Mutating a minibinder against an S-adenosyl-L-methionine methyltransferase

A valine in a helical stretch of the target marks this binding site, together with a neighboring alanine and glycine, a leucine-bearing strand and a few acidic residues. The target is an S-adenosyl-L-methionine methyltransferase from Pseudomonadota, and the binder is a helical protein of 69 residues. All structures and binding outcomes here are computational estimates, and none has been measured.

Target sequence: MSRLDSFIRRVTAQRDCLNAAAVLVRDLPGPVLEFGLGNGRTYDHLRSLLPDRQIFVFERQVAAHPDCIPPDECLLLGDLHETLDGAGAVIGAPAVLAHVDIGSGDPAANAELAAFLAPRLHKLMSTGGIVVSDQDLGIAEWEPVALPSGVRQGRYFMRRV

Starting binder sequence: NGVSDLSTPEERRDFEAALYVYKHLMPHYLKRGVSPEEAVAIIARRLEKAGFPEMAIRLAEKKRREALA

In the starting model, the binder's first helix lays A17, Y20, V21, H24 and H28 across the site, while its second helix brings R46, L47 and A50 against target A89. Each variant is made from the best design so far, called the parent sequence, and compared with it.

1. What does K31S do at the edge of the interface? Binder K31, in the first helix, only grazes target D72. The variant ranks far worse and is dropped. It has no reliable bound arrangement. Losing a positive charge near the acidic D72 and E73 may matter, but so light a contact hardly explains the size of the effect.

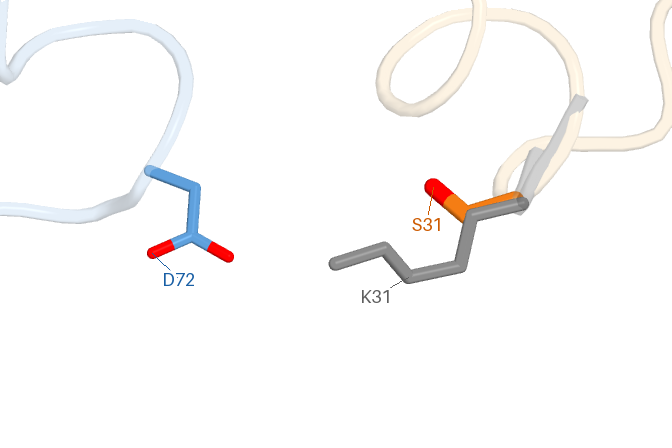
K31S is overlaid on the parent's pose, with the old side chain in gray, the new one in orange and target D72 in blue. The close-ups each come from a single predicted structure, whose polar contacts are dashed; the text goes by what most predictions agree on, which may be fewer bonds.

2. How does the second helix respond to L47W? Binder L47 rests against target A89. Predicted binding is greatly reduced, so leucine stays. The binder can no longer be placed with confidence, perhaps because the bulky indole does not fit where the two proteins approach so closely.

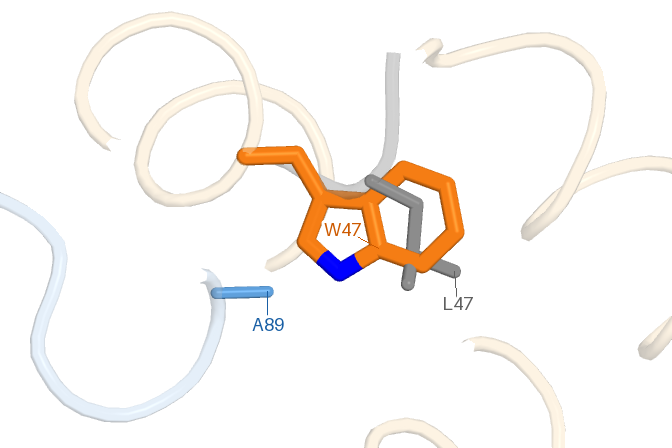
L47W is shown beside target A89.

3. What happens with H24L? Binder H24, in the first helix, hydrogen-bonds to the backbone of target E73 and lies against L76 and V90. The result is a large predicted loss, and the parent sequence stands. No convincing complex emerges. Leucine is hydrophobic like L76 and V90, but its branched shape may be a poor substitute for a flat ring.

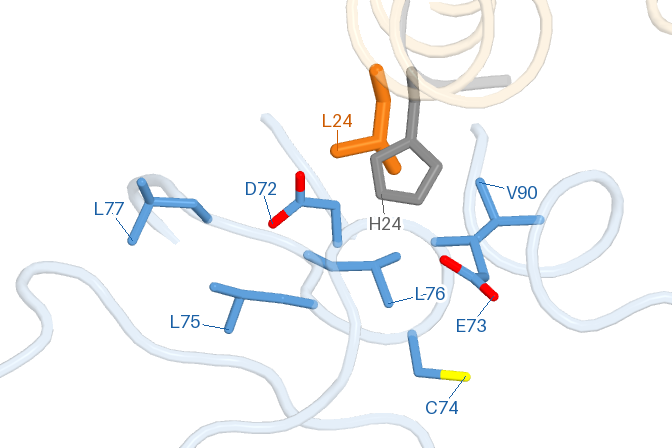
H24L is shown with target residues D72 through L77 and V90.

4. How do two phenylalanines, H24F/H28F, compare with the histidines? Binder H24 touches target E73, L76 and V90, and H28, a helical turn along, leans on E73. This variant ranks better and becomes the parent sequence. F24 gives up the hydrogen bond but contacts E73, L75, L76 and V90, while F28 reaches D72 as well as E73. Broader nonpolar packing probably outweighs the lost bond, although the gain cannot be assigned to either mutation alone.

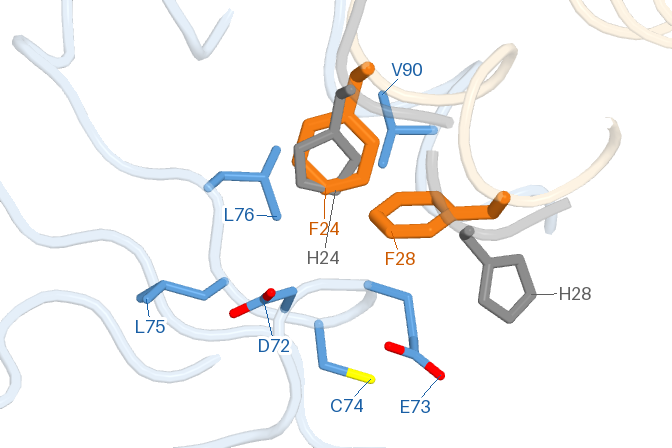
H24F/H28F is shown with target residues D72 through L76 and V90.

5. What does F24L do in this new background? Binder F24 spans target E73, L75, L76 and V90. The variant is predicted to bind much more weakly, and F24 is kept. Its placement on the target is uncertain. Leucine now trails both histidine and phenylalanine here, which suggests that a flat ring matters beyond hydrophobicity alone.

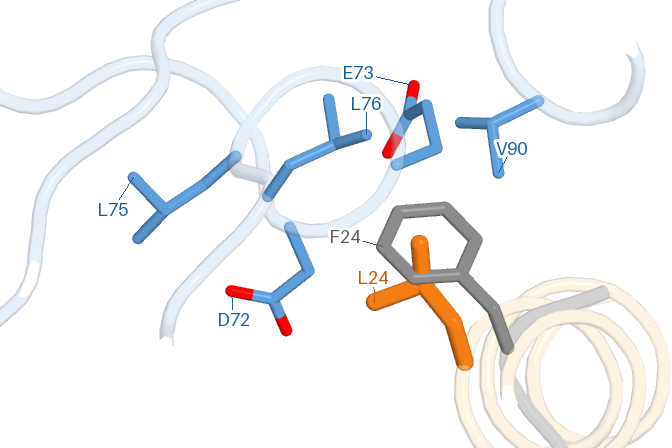
F24L is shown among target D72, E73, L75, L76 and V90.

6. What comes of P36L, in the second helix? Binder P36 makes no consistent contact with the target. The mutation is predicted to improve binding and is carried forward. L36 also stays clear of the target, but binder L25 now settles against target V90. Replacing a conformationally restricted proline may let the helices adjust their packing, so the benefit is probably indirect.

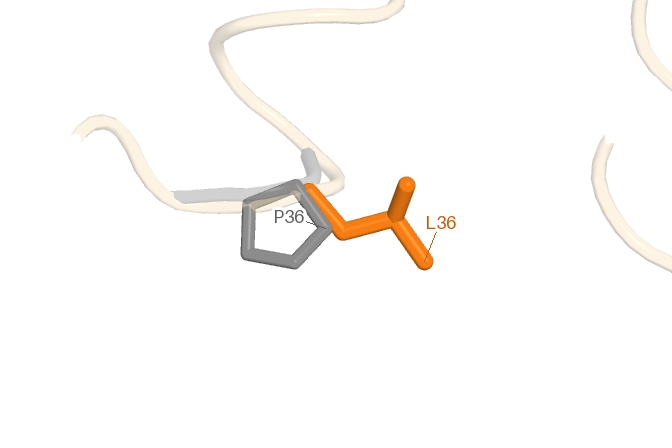
P36L is shown with no target residue close enough to draw.

7. How does A17K/Y20A affect the first helix's fit? Binder A17 sits against target D85, and Y20 against T83. Predicted binding falls sharply, and neither mutation is kept. No dependable bound model results. Although lysine could in principle pair with D85, it may crowd a spot suited to alanine, while Y20A removes a broad ring. Either change could be responsible.

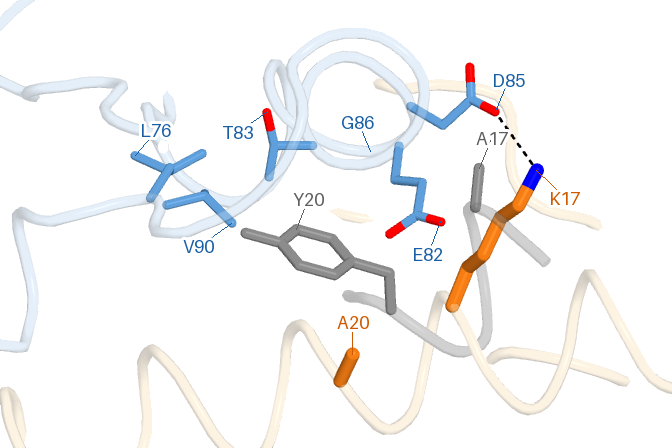
A17K/Y20A is shown with target L76, E82, T83, D85, G86 and V90.

8. What follows from changing both contacting helices with Y20H/R46Q? Binder Y20 touches target T83, and R46 hydrogen-bonds to the backbone of A89 and V90. The pair ranks far worse, leaving the parent sequence in place. The binder finds no well-defined position. Glutamine lacks arginine's reach and charge, and histidine offers less surface than tyrosine, so both may contribute.

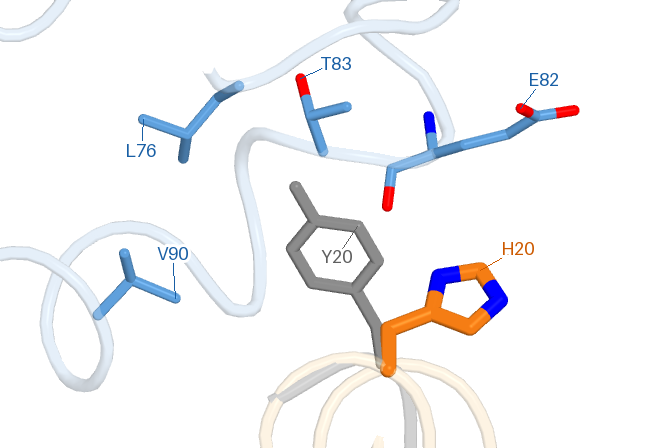
Y20H is overlaid on the parent's pose near target L76, E82, T83 and V90.

9. What is the effect of R64Y, in the third helix? Binder R64 has no lasting contact with the target. The variant brings a predicted gain and becomes the parent sequence. Y64 forms no such contact either, so the interface does not explain the result. An effect on the binder's own fold is one possibility.

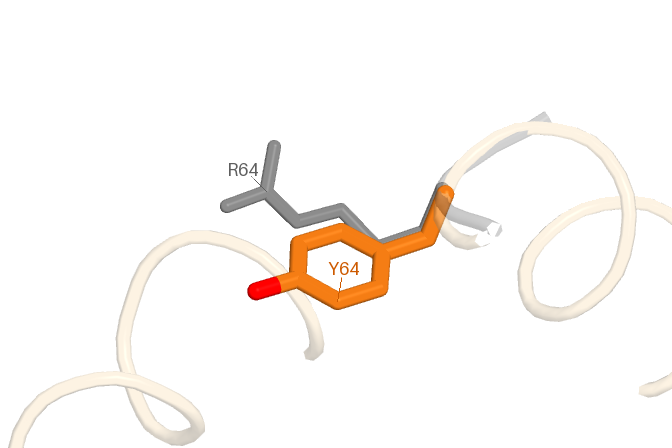
R64Y is shown with no target residue within drawing range.

10. What happens when F24A reduces a ring to a methyl group? Binder F24 contacts target E73, L75, L76 and V90. This is predicted to impair binding severely, and the mutation is discarded. A24 only brushes V90, the binder shifts on the target, and binder F28 loses its contact with D72. The ring appears both to fill the space between the target's strand and helix and to position its neighbors.

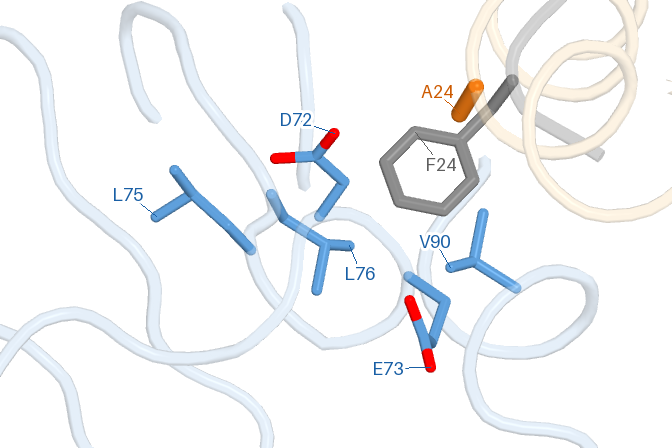
F24A is shown among target D72, E73, L75, L76 and V90.

11. How does the binder fare with R46G? Its R46 donates hydrogen bonds to the backbone of target A89 and V90. A large predicted loss follows, so arginine remains. The complex cannot be modelled with confidence. Arginine probably suits the backbone carbonyls exposed near the end of the target helix, whereas glycine has no side chain to offer them and may also loosen the binder's helix.

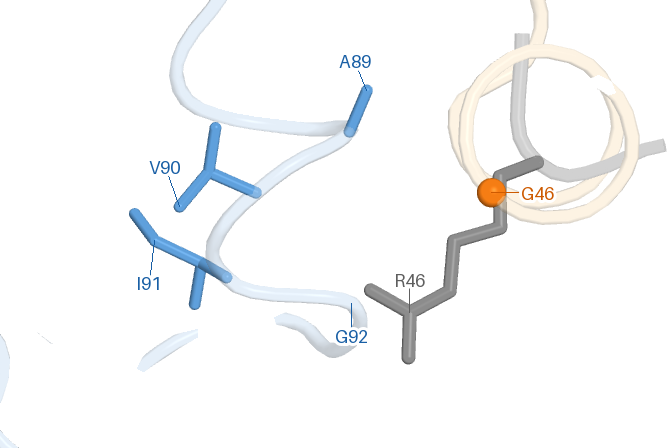
R46G is shown beside target A89, V90, I91 and G92.

12. What do the smaller side chains of F28L/R46N change? Binder F28 lies along target D72 and E73, while R46 bonds to the A89 and V90 backbone. The variant ranks far worse and is set aside. L28 keeps both loop contacts, but N46 merely skims A89, and binder L25 parts from V90. The missing hydrogen bonds make position 46 the likelier cause, though F28L is not tested alone.

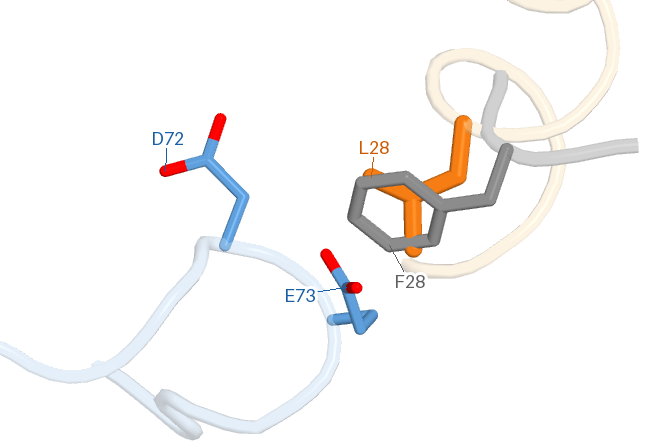
F28L is shown against target D72 and E73.

13. What does one added hydroxyl do in F52Y? Binder F52, in a loop, lightly touches target D85, G86 and A89. Predicted binding is much reduced, and F52 stays. This happens even though Y52 gains a hydrogen bond to the D85 backbone, so the contacts do not account for it. The cost of stripping water from the hydroxyl, or of making room for it, may exceed what the bond returns.

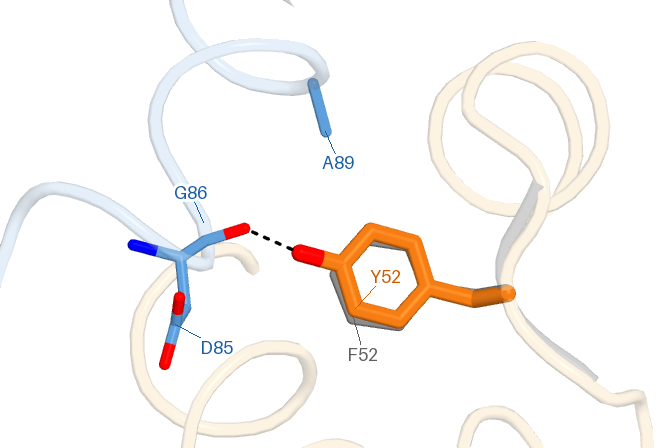
F52Y is shown with target D85, G86 and A89.

14. How does a hydrophobic residue behave in R46I? Binder R46 reaches the backbone of target A89 and V90 with its charged tip. The variant is predicted to bind far more weakly and is not kept. No trustworthy bound position is found. Although A89 and V90 are nonpolar residues, this position seems to need their backbone, to which an isoleucine side chain cannot hydrogen-bond.

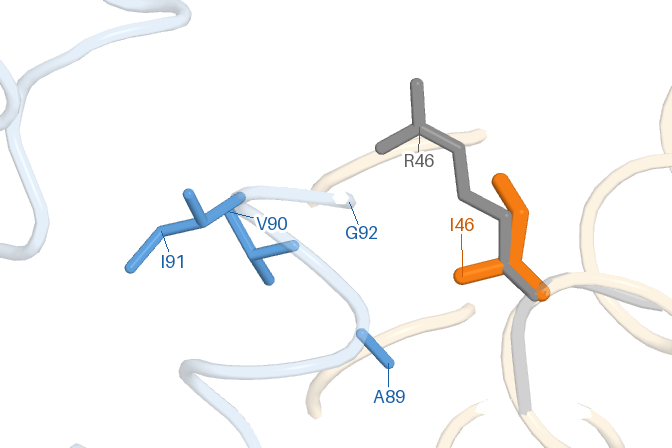
R46I is overlaid on the parent's pose beside target A89, V90, I91 and G92.

15. What results from F24L/F28Y? Binder F24 covers target E73, L75, L76 and V90, and F28 meets D72 and E73. The outcome is a large predicted loss, and both phenylalanines remain. The bound arrangement is unresolved. Since F24L alone does similar damage in variant 5, it could explain this result, leaving the effect of tyrosine at position 28 unknown.

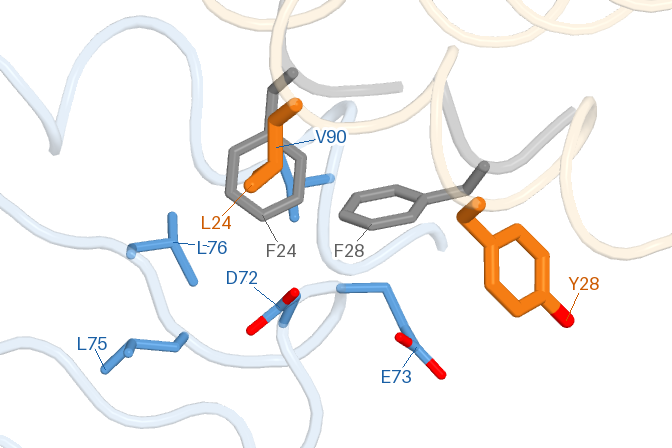
F24L/F28Y is shown with target D72, E73, L75, L76 and V90.

16. What happens when L25K/R46G moves a positive charge from the second helix to the first? Binder L25 touches target V90, and R46 bonds to the backbone of A89 and V90. Predicted binding drops steeply, and the parent sequence is retained. K25 hydrogen-bonds to the A89 backbone and still touches V90, but G46 hardly meets A89, and binder V21 loses V90. The lysine apparently cannot make up for the arginine, and its own effect is not isolated.

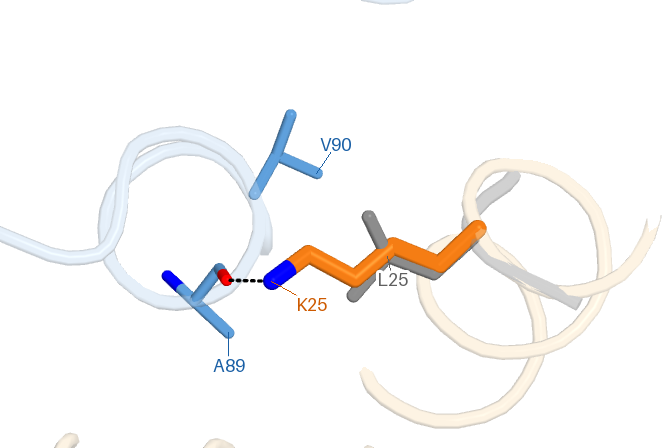
L25K is shown next to target A89 and V90.

17. How does Y20R/F24L, replacing two rings in the first helix, turn out? Binder Y20 rests on target T83, and F24 on E73, L75, L76 and V90. The variant ranks far worse and is dropped. It yields no clear binding mode, so there is no evidence that R20 pairs with the target's nearby E82 or D85. Given its earlier behavior, F24L may be enough to cause the loss.

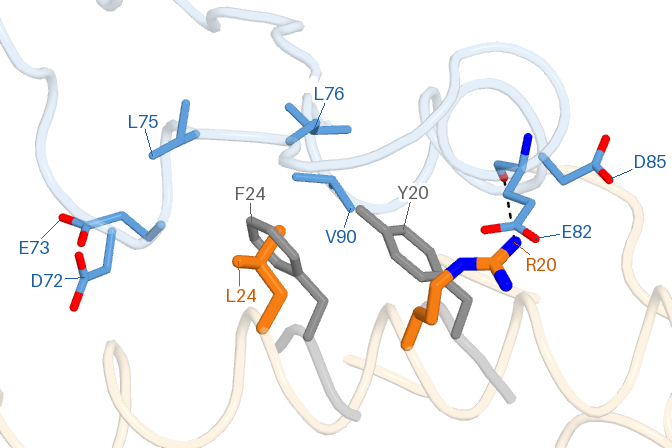
Y20R/F24L is shown with target D72, E73, L75, L76, E82, D85 and V90.

18. What does Y20S do as a single mutation? The steady partner of binder Y20 is target T83. The change is predicted to impair binding greatly, so tyrosine stays. S20 makes no persistent contact, binder V21 loses target V90, and binder F24 loses L75 and L76. Tyrosine's bulk therefore seems to help seat the first helix, supporting contacts beyond its own.

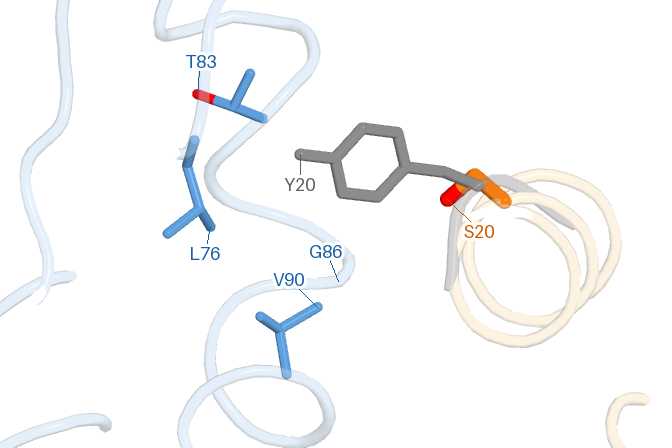
Y20S is shown with target L76, T83, G86 and V90.

19. What difference does the shorter side chain of L47V make? Binder L47 lies against target A89. Predicted binding is essentially unchanged, and the parent sequence keeps leucine. V47 only just reaches A89, so close contact here appears dispensable. Taken with L47W, this suggests that the position tolerates a little less bulk more readily than much more.

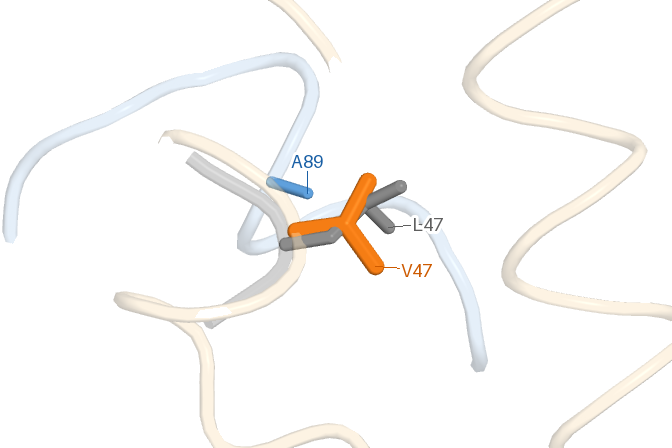
L47V is shown beside target A89.

The best design overall is variant 9, which carries H24F/H28F/P36L/R64Y. It ranks far better than the starting binder, and its interface is predicted with confidence.

Final binder sequence: NGVSDLSTPEERRDFEAALYVYKFLMPFYLKRGVSLEEAVAIIARRLEKAGFPEMAIRLAEKKYREALA

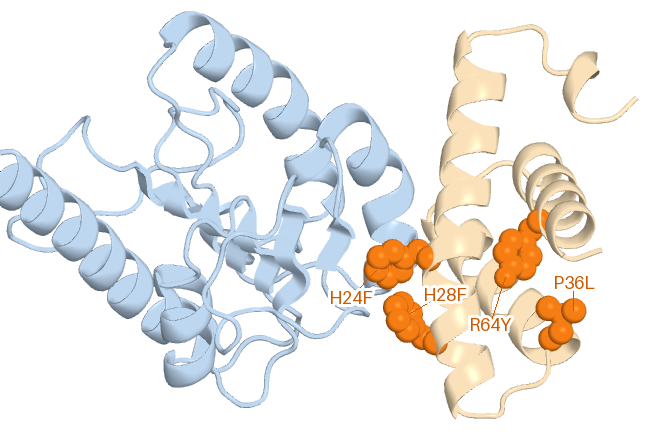
The final complex is shown with the target in pale blue, the binder in pale orange and the side chains of H24F/H28F/P36L/R64Y as orange spheres.

What does this target want from a binder? The predictions favor a largely nonpolar face around target A89 and V90, carried by binder positions 20, 24 and 46. Position 24 does best with a flat ring, phenylalanine among those tried, bridging target E73, L75, L76 and V90. Position 20 favors a large side chain, tyrosine, over T83. Position 46 favors arginine, long enough to hydrogen-bond to the A89 and V90 backbone.

Around these, the best model places small alanines at binder positions 17 and 50, aliphatic side chains at 21, 25 and 47, and phenylalanine at 28 against the target's D72 and E73 loop. Leucine and valine serve about equally at 47. Binder L36 and Y64 improve predicted binding without steady target contact, so positions away from the interface also deserve attention.

The predictions argue against leucine or alanine at 24, serine at 20, glycine or isoleucine at 46, and tryptophan at 47. They also favor keeping the binder's lightly contacting K31 and F52, and F52Y cautions that an added hydrogen bond need not bring a predicted gain.